User: What surface does this 94-residue minibinder cover on its target, a No apical meristem-associated C-terminal domain-containing protein from Brassica?

Target sequence: DEARPVGVKASKAKGKSSVSKQASLEEKEKERKEFQNVWELREKDFALKDKLNKQKLLDKLMGKTEPLSELELALKEQLIRDMLCI

Starting binder: MSELERLKLQVLIRVPDPEKARDAIEIIERRFALPGGFSKEEIVRFLEAAYERFGGRGSASEREARLAARFIAEQKDASPEEFARHLMIFFDMI

Predicted structure:
Amino acid sequence: DEARPVGVKASKAKGKSSVSKQASLEEKEKERKEFQNVWELREKDFALKDKLNKQKLLDKLMGKTEPLSELELALKEQLIRDMLCI
Amino acid sequence: MSELERLKLQVLIRVPDPEKARDAIEIIERRFALPGGFSKEEIVRFLEAAYERFGGRGSASEREARLAARFIAEQKDASPEEFARHLMIFFDMI
């Protein structure tokens, strides 16, 4: 069930400026709600990429021959903790 | 390492374009400097300006980027970590 009675109403109204404005506002609100669903998909994609990136970064840090900086050490420790708590 | 420094490191890892990373970090720093003082409109303005600089490099249309900017701004209750993650997603898509 579509939330509005009324794709027909919007279609019927498109020729007039005040009704076109109302239809435009309704279209923008629907677009915003649909965007939230699309954004959730982008979040899931980013989460998968982030997990893979963290694994790659840990591998790089474990492979470095140079002494790790304080930031790199903290990052390595955090990455190890993240992997253990999955 | 502080929460701010950790978030800046995550941006540097996940946003390989250095100019995009700089913009994202500036937004995060402003959020930490002005908790509750960084208005929705300021966030939108910063993200729309980023789209003007970088638009067309990623998969997002101008309309999608504008909607994303407003969505991110409306997430005022997001933790600093979640806010930074939203920014990284935004800069990845534009």

Advisor: It covers a helical surface where the target's aromatic F35, W39 and F46 lie among charged residues, including R42, E43 and D50. Binder helices 4 and 5 lie against the aromatics, while helix 1 reaches the target's L57 and L75. All structures and binding effects here are computed, and confirming them would take experiments. Each mutant is compared with the template, the best design so far.

User: Binder A68, in helix 4, touches the target's F35 and W39. Following A68W, how does binding compare with the template's?

Advisor: It is predicted to be worse. The mutant has no reliable pose, but tryptophan probably needs more room than those rings leave.

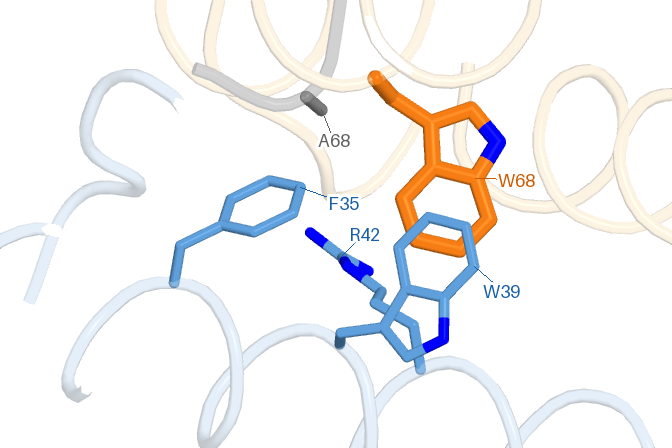
A68W beside target F35, W39 and R42, with the old side chain gray, the new one orange and target residues blue. Dashes in these pictures mark polar contacts in a single prediction; the text counts only contacts that most of the models share.

User: Binder I89, in helix 5, rests against target W39, R42, E43 and F46. Is I89Y likely to make the binder stickier?

Advisor: No, it is predicted to be far less sticky. No dependable complex emerges, and a broad, rigid ring may fit poorly among those neighbours.

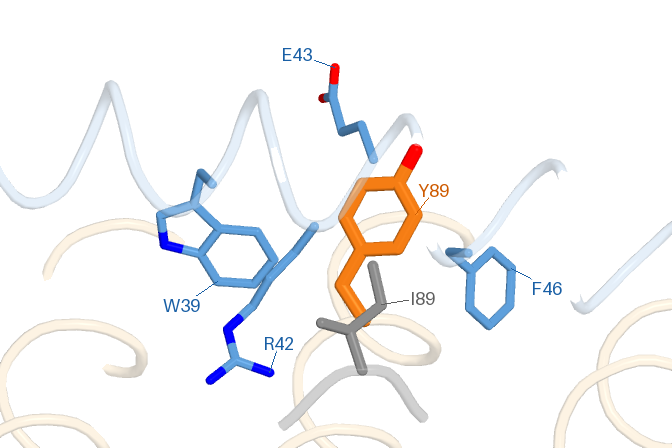
I89Y among target W39, R42, E43 and F46.

User: Binder R85, also in helix 5, forms a salt bridge with target E43. Does R85Y leave binding intact?

Advisor: Yes, and predicted binding improves greatly. Tyrosine hydrogen-bonds to E43 and lies against both it and target F46, while binder R14 gains contact with target K54. The ring plausibly covers nonpolar surface while retaining a polar link. R85Y joins the template.

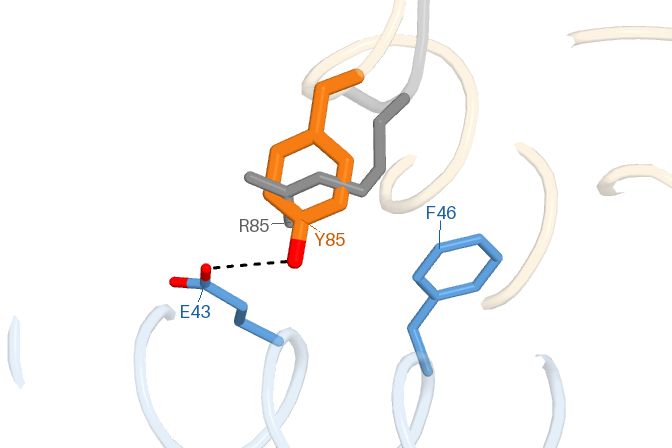
R85Y with target E43 and F46.

User: In this template, helix 5's D92 touches target F46 and pairs with K49, but sits near the like-charged D45. Would you keep D92Q or drop it?

Advisor: Either way, computed binding hardly shifts, so D92 stays. Glutamine contacts F46 and K49. Losing an attraction and a repulsion together may even out, though binder I13 also loses a backbone hydrogen bond to target N53.

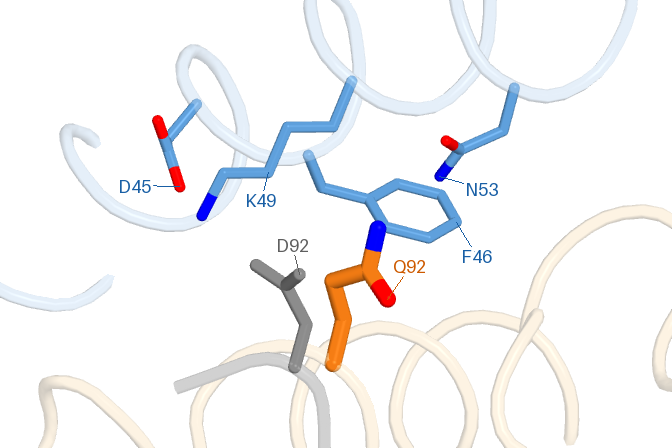
D92Q near target D45, F46, K49 and N53.

User: Binder L9, in helix 1, meets target A74 and L75. Can you tell me whether L9F damages the interface?

Advisor: Binding is expected to hold. Phenylalanine touches target L71 and L75, apparently exchanging one hydrophobic contact for a similar one. The template keeps L9.

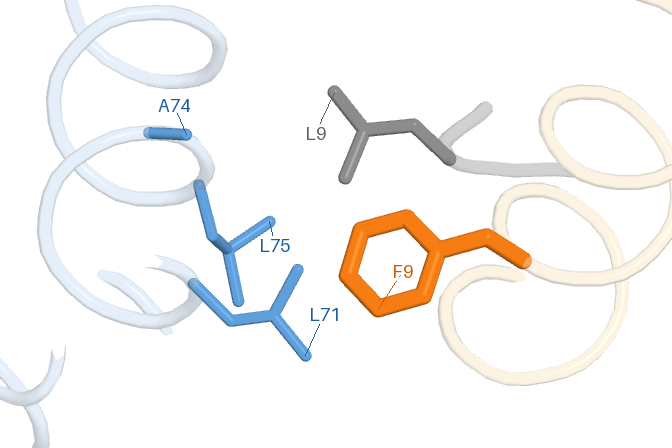
L9F beside target L71, A74 and L75.

User: Binder H86, in helix 5, leans on target W39. State how H86R alters the interaction.

Advisor: The modelled interaction is essentially unaltered, and H86 stays. Arginine still touches W39, suggesting that either side chain can supply this contact. Binder I13 again loses its backbone hydrogen bond, at no evident cost.

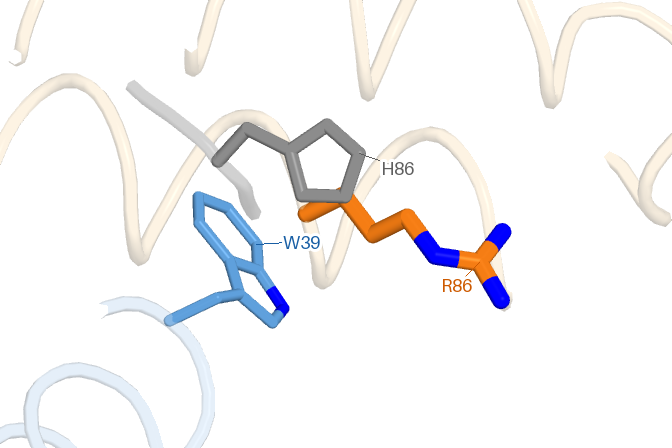
H86R next to target W39.

User: Binder E64, in helix 4, touches target V38 and forms a salt bridge with R42. How does E64G compare with the template?

Advisor: It is predicted to bind far worse, with no trustworthy placement on the target. Glycine removes R42's charge partner and can loosen a helix, and either could contribute.

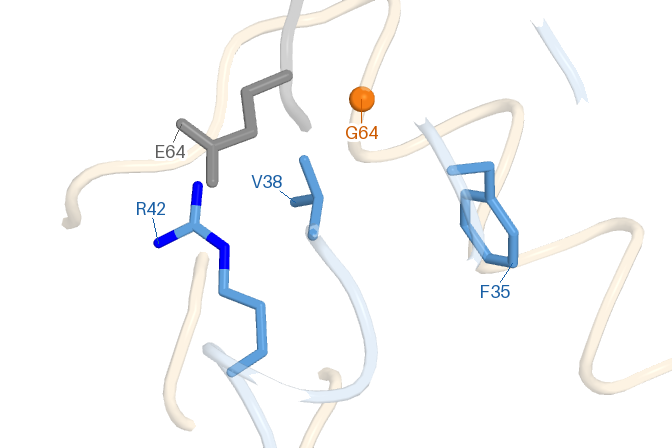
E64G with target F35, V38 and R42.

User: Binder R14, in helix 1, contacts target F46, D50 and K54, pairing with the aspartate but sharing the lysine's charge. Is R14S likely to be stickier?

Advisor: Yes, it is predicted to be stickier. Serine hydrogen-bonds to D50, while binder Q10 gains contact with target Q78, and binder I13 with target L57. A small, neutral residue may ease repulsion from K54 and let helix 1 settle. The template now carries R14S and R85Y.

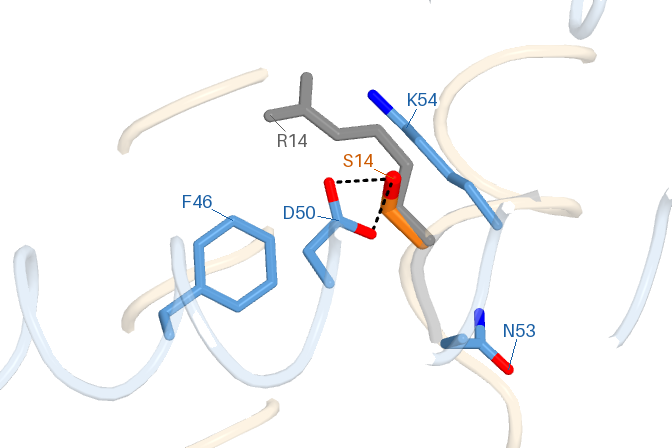
R14S near target F46, D50, N53 and K54.

User: Binder D92 still touches target F46 and pairs with K49 near D45. Does D92T leave binding intact?

Advisor: Yes, predicted binding is essentially untouched. Threonine retains only the F46 contact, so the salt bridge seems to offer little net benefit. D92 remains.

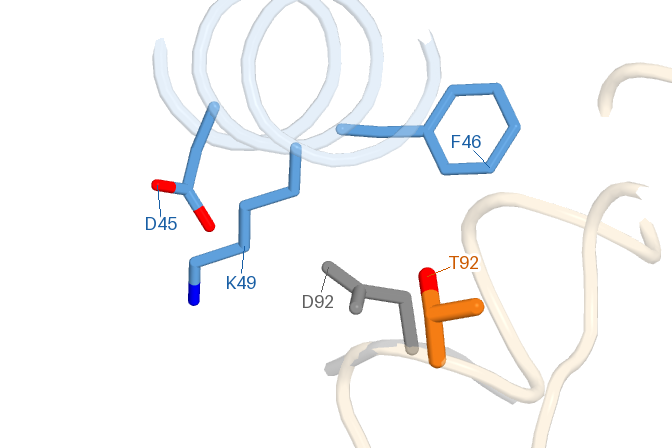
D92T beside target D45, F46 and K49.

User: Binder S14 hydrogen-bonds to target D50. Would you keep S14W or drop it?

Advisor: Drop it, as computed binding suffers badly. The mutant cannot be placed with confidence. Its bulky ring probably crowds the site, and the hydroxyl that served D50 is gone.

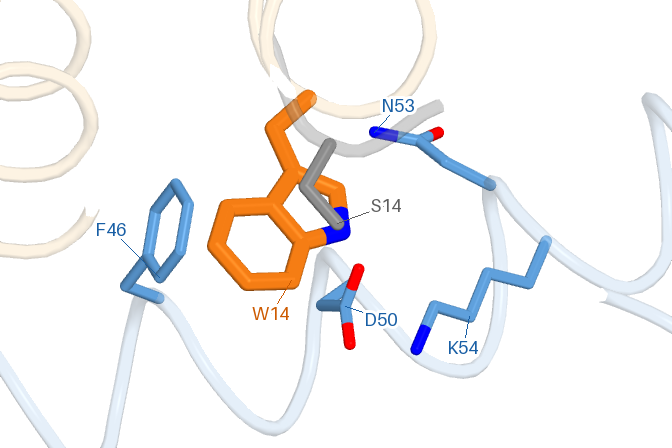
S14W among target F46, D50, N53 and K54.

User: Binder R63, in helix 4, makes a salt bridge with target E31. Would R63D damage the interface?

Advisor: No, binding holds in the prediction. Aspartate makes no persistent target contact, which suggests that this ion pair is dispensable. The template keeps R63.

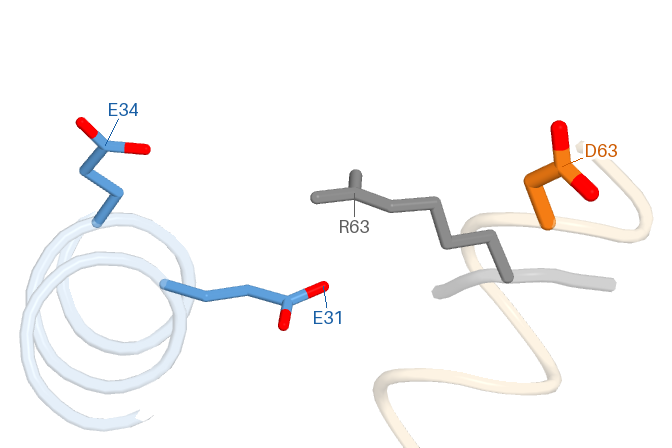
R63D with target E31 and E34.

User: Binder M88, in helix 5, lies against target F46. Describe how M88E alters the interaction.

Advisor: The predicted interaction is diminished. Glutamate still reaches F46, but a carboxylate prefers water and is probably a poorer partner for an aromatic ring than methionine.

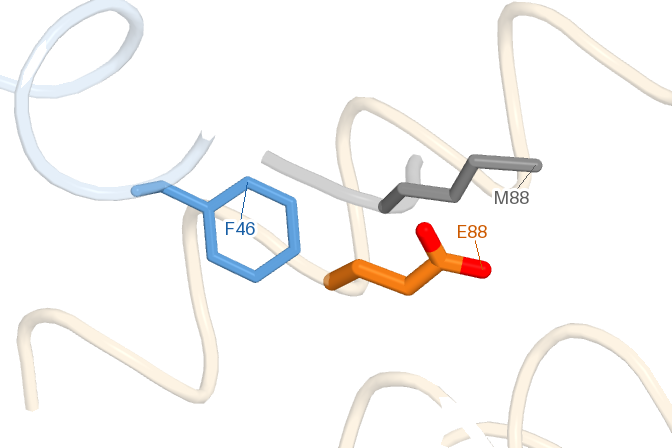
M88E next to target F46.

User: Back at binder R63 and its salt bridge to target E31, how does R63Y compare with the template?

Advisor: It is modelled to bind comparably. Tyrosine hydrogen-bonds to E31, but since aspartate does as well without contact, that bond probably matters little. R63 stays.

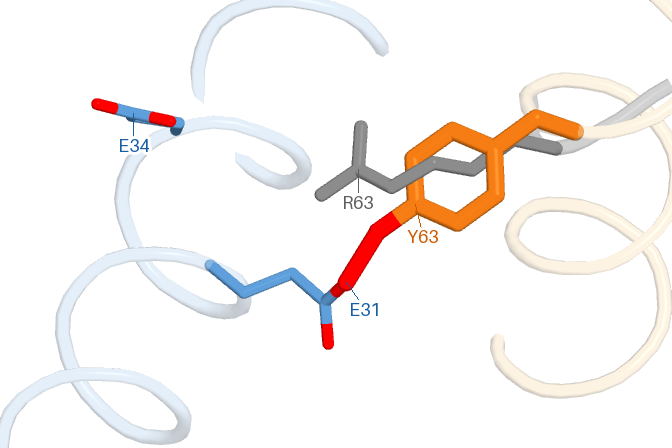
R63Y near target E31 and E34.

User: Binder A68 still sits against target F35 and W39. Is A68W likely to make the current template stickier?

Advisor: No, predicted binding is much weaker, again without a credible pose. Losses in both backgrounds suggest a shortage of space that the mutations elsewhere do not relieve.

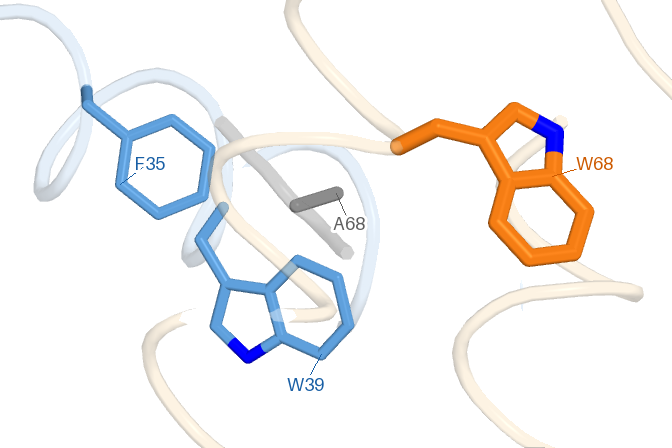
A68W, laid onto the earlier design's pose, with target F35 and W39.

User: Does D92S leave binding intact, given the binder aspartate's contacts with target F46 and K49?

Advisor: Yes, computed binding is about the same, so D92 stays. Serine touches F46, although binder Q10 loses target Q78. Three neutral replacements now suggest that this position needs no charge.

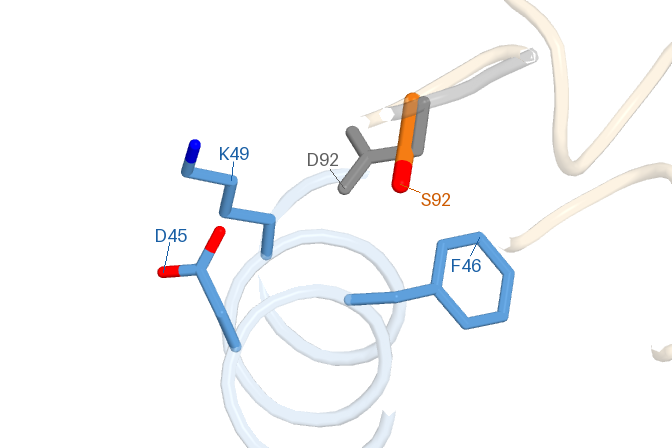
D92S with target D45, F46 and K49.

User: S14D replaces the binder serine that hydrogen-bonds to target D50. Keep it or drop it?

Advisor: Drop it, because predicted binding falls sharply. Aspartate touches target F46 but puts negative charge beside D50, and binder Q10 loses target Q78. Repulsion in place of a hydrogen bond is the likely cause.

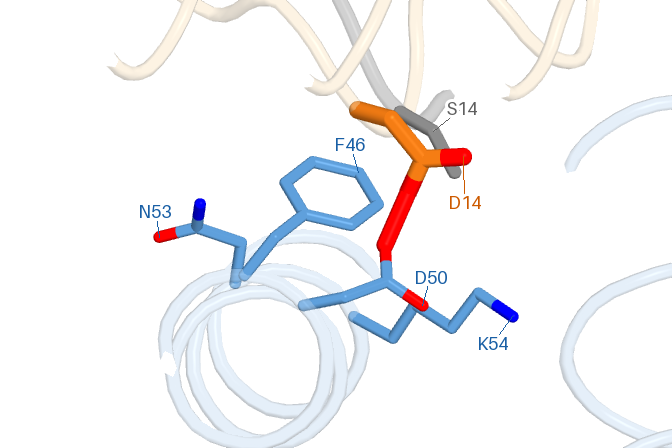
S14D beside target F46, D50, N53 and K54.

User: Binder E64 contacts target V38 and pairs with R42. Can you say whether E64W damages the interface?

Advisor: Yes, binding is expected to suffer severely. Tryptophan meets target F35, V38 and W39, but the salt bridge disappears, as does binder Q10's contact with target Q78. Taken with E64G, this suggests that the R42 pairing matters more than added hydrophobic contact.

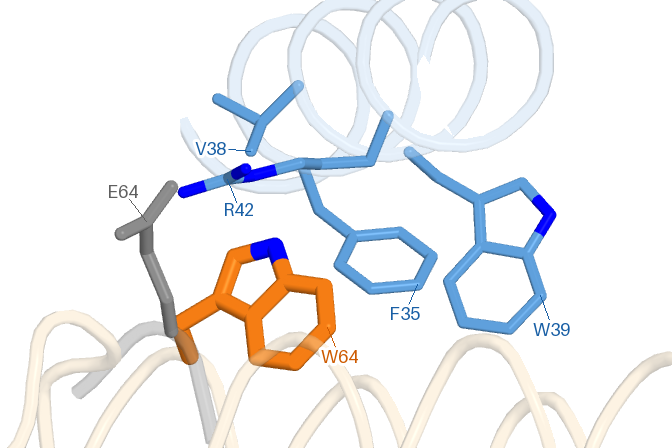
E64W among target F35, V38, W39 and R42.

User: Binder I89 nestles among target W39, R42, E43 and F46. State how I89R alters the interaction.

Advisor: Its predicted strength is about unchanged, and I89 stays. Arginine lies along W39, E43 and F46 and hydrogen-bonds to W39's backbone. Binder R63 and M93 gain packing against target E31 and W39 respectively, while binder I13, E64 and H86 lose theirs against target L57, V38 and W39. A flexible chain may adapt where tyrosine's ring cannot.

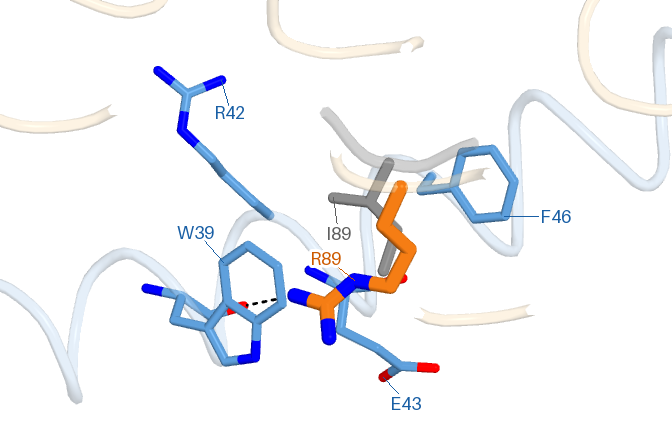
I89R with target W39, R42, E43 and F46.

User: Binder L67, in helix 4, rests on target F35. Following L67I, how does binding compare?

Advisor: It is predicted to be worse than the template's. Isoleucine still touches F35, but binder Q10 trades target Q78 for a hydrogen bond to target D82, and binder R6 approaches the like-charged target R81. Branching near the backbone may shift the fit, though the local contact does not explain the loss.

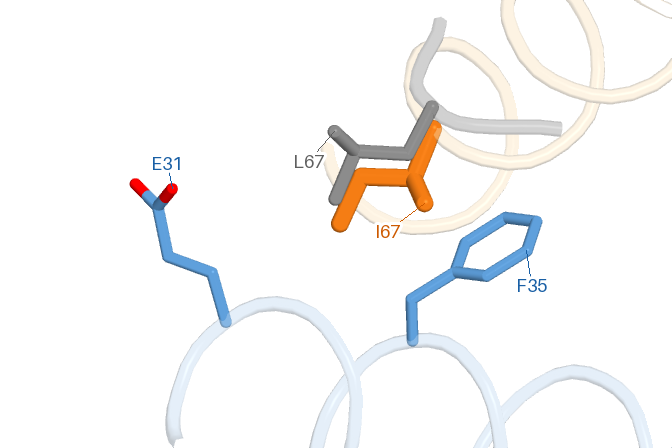
L67I near target E31 and F35.

User: Which design comes out best overall?

Advisor: The template carrying R14S and R85Y, which is predicted to bind far better than the starting binder and has a confidently modelled interface.

Its sequence: MSELERLKLQVLISVPDPEKARDAIEIIERRFALPGGFSKEEIVRFLEAAYERFGGRGSASEREARLAARFIAEQKDASPEEFAYHLMIFFDMI

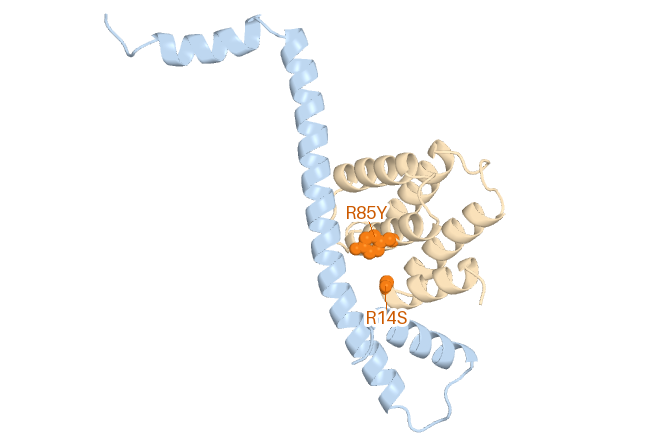
The final complex, with the target pale blue, the binder pale orange, and the R14S and R85Y side chains as orange spheres.

User: What does this target want from a binder?

Advisor: The predictions favor nonpolar cover for its aromatic residues. Binder L67, A68, F71 and I72 cover the target's F35 and W39 patch, while binder Y85, M88 and I89 gather around target F46. Among the residues tried, the preferences are leucine at 67, small alanine at 68, tyrosine at 85, methionine at 88, and isoleucine or flexible arginine at 89. Y85 retains its packing in the final model without the hydrogen bond, so its ring may matter most. Binder L9 and I13 cover a second, leucine-rich patch around target L75, though I13, like F71 and I72, is untested by mutation.

Two polar choices are also favored: glutamate at binder 64 facing target R42, and small, neutral serine at binder 14 facing target D50. Binder positions 9, 63, 86 and 92 tolerate the replacements tried, without gain. The predictions argue against large rings at 14, 68 and 89, negative charge at 14 or 88, isoleucine at 67, and giving up the acid at 64.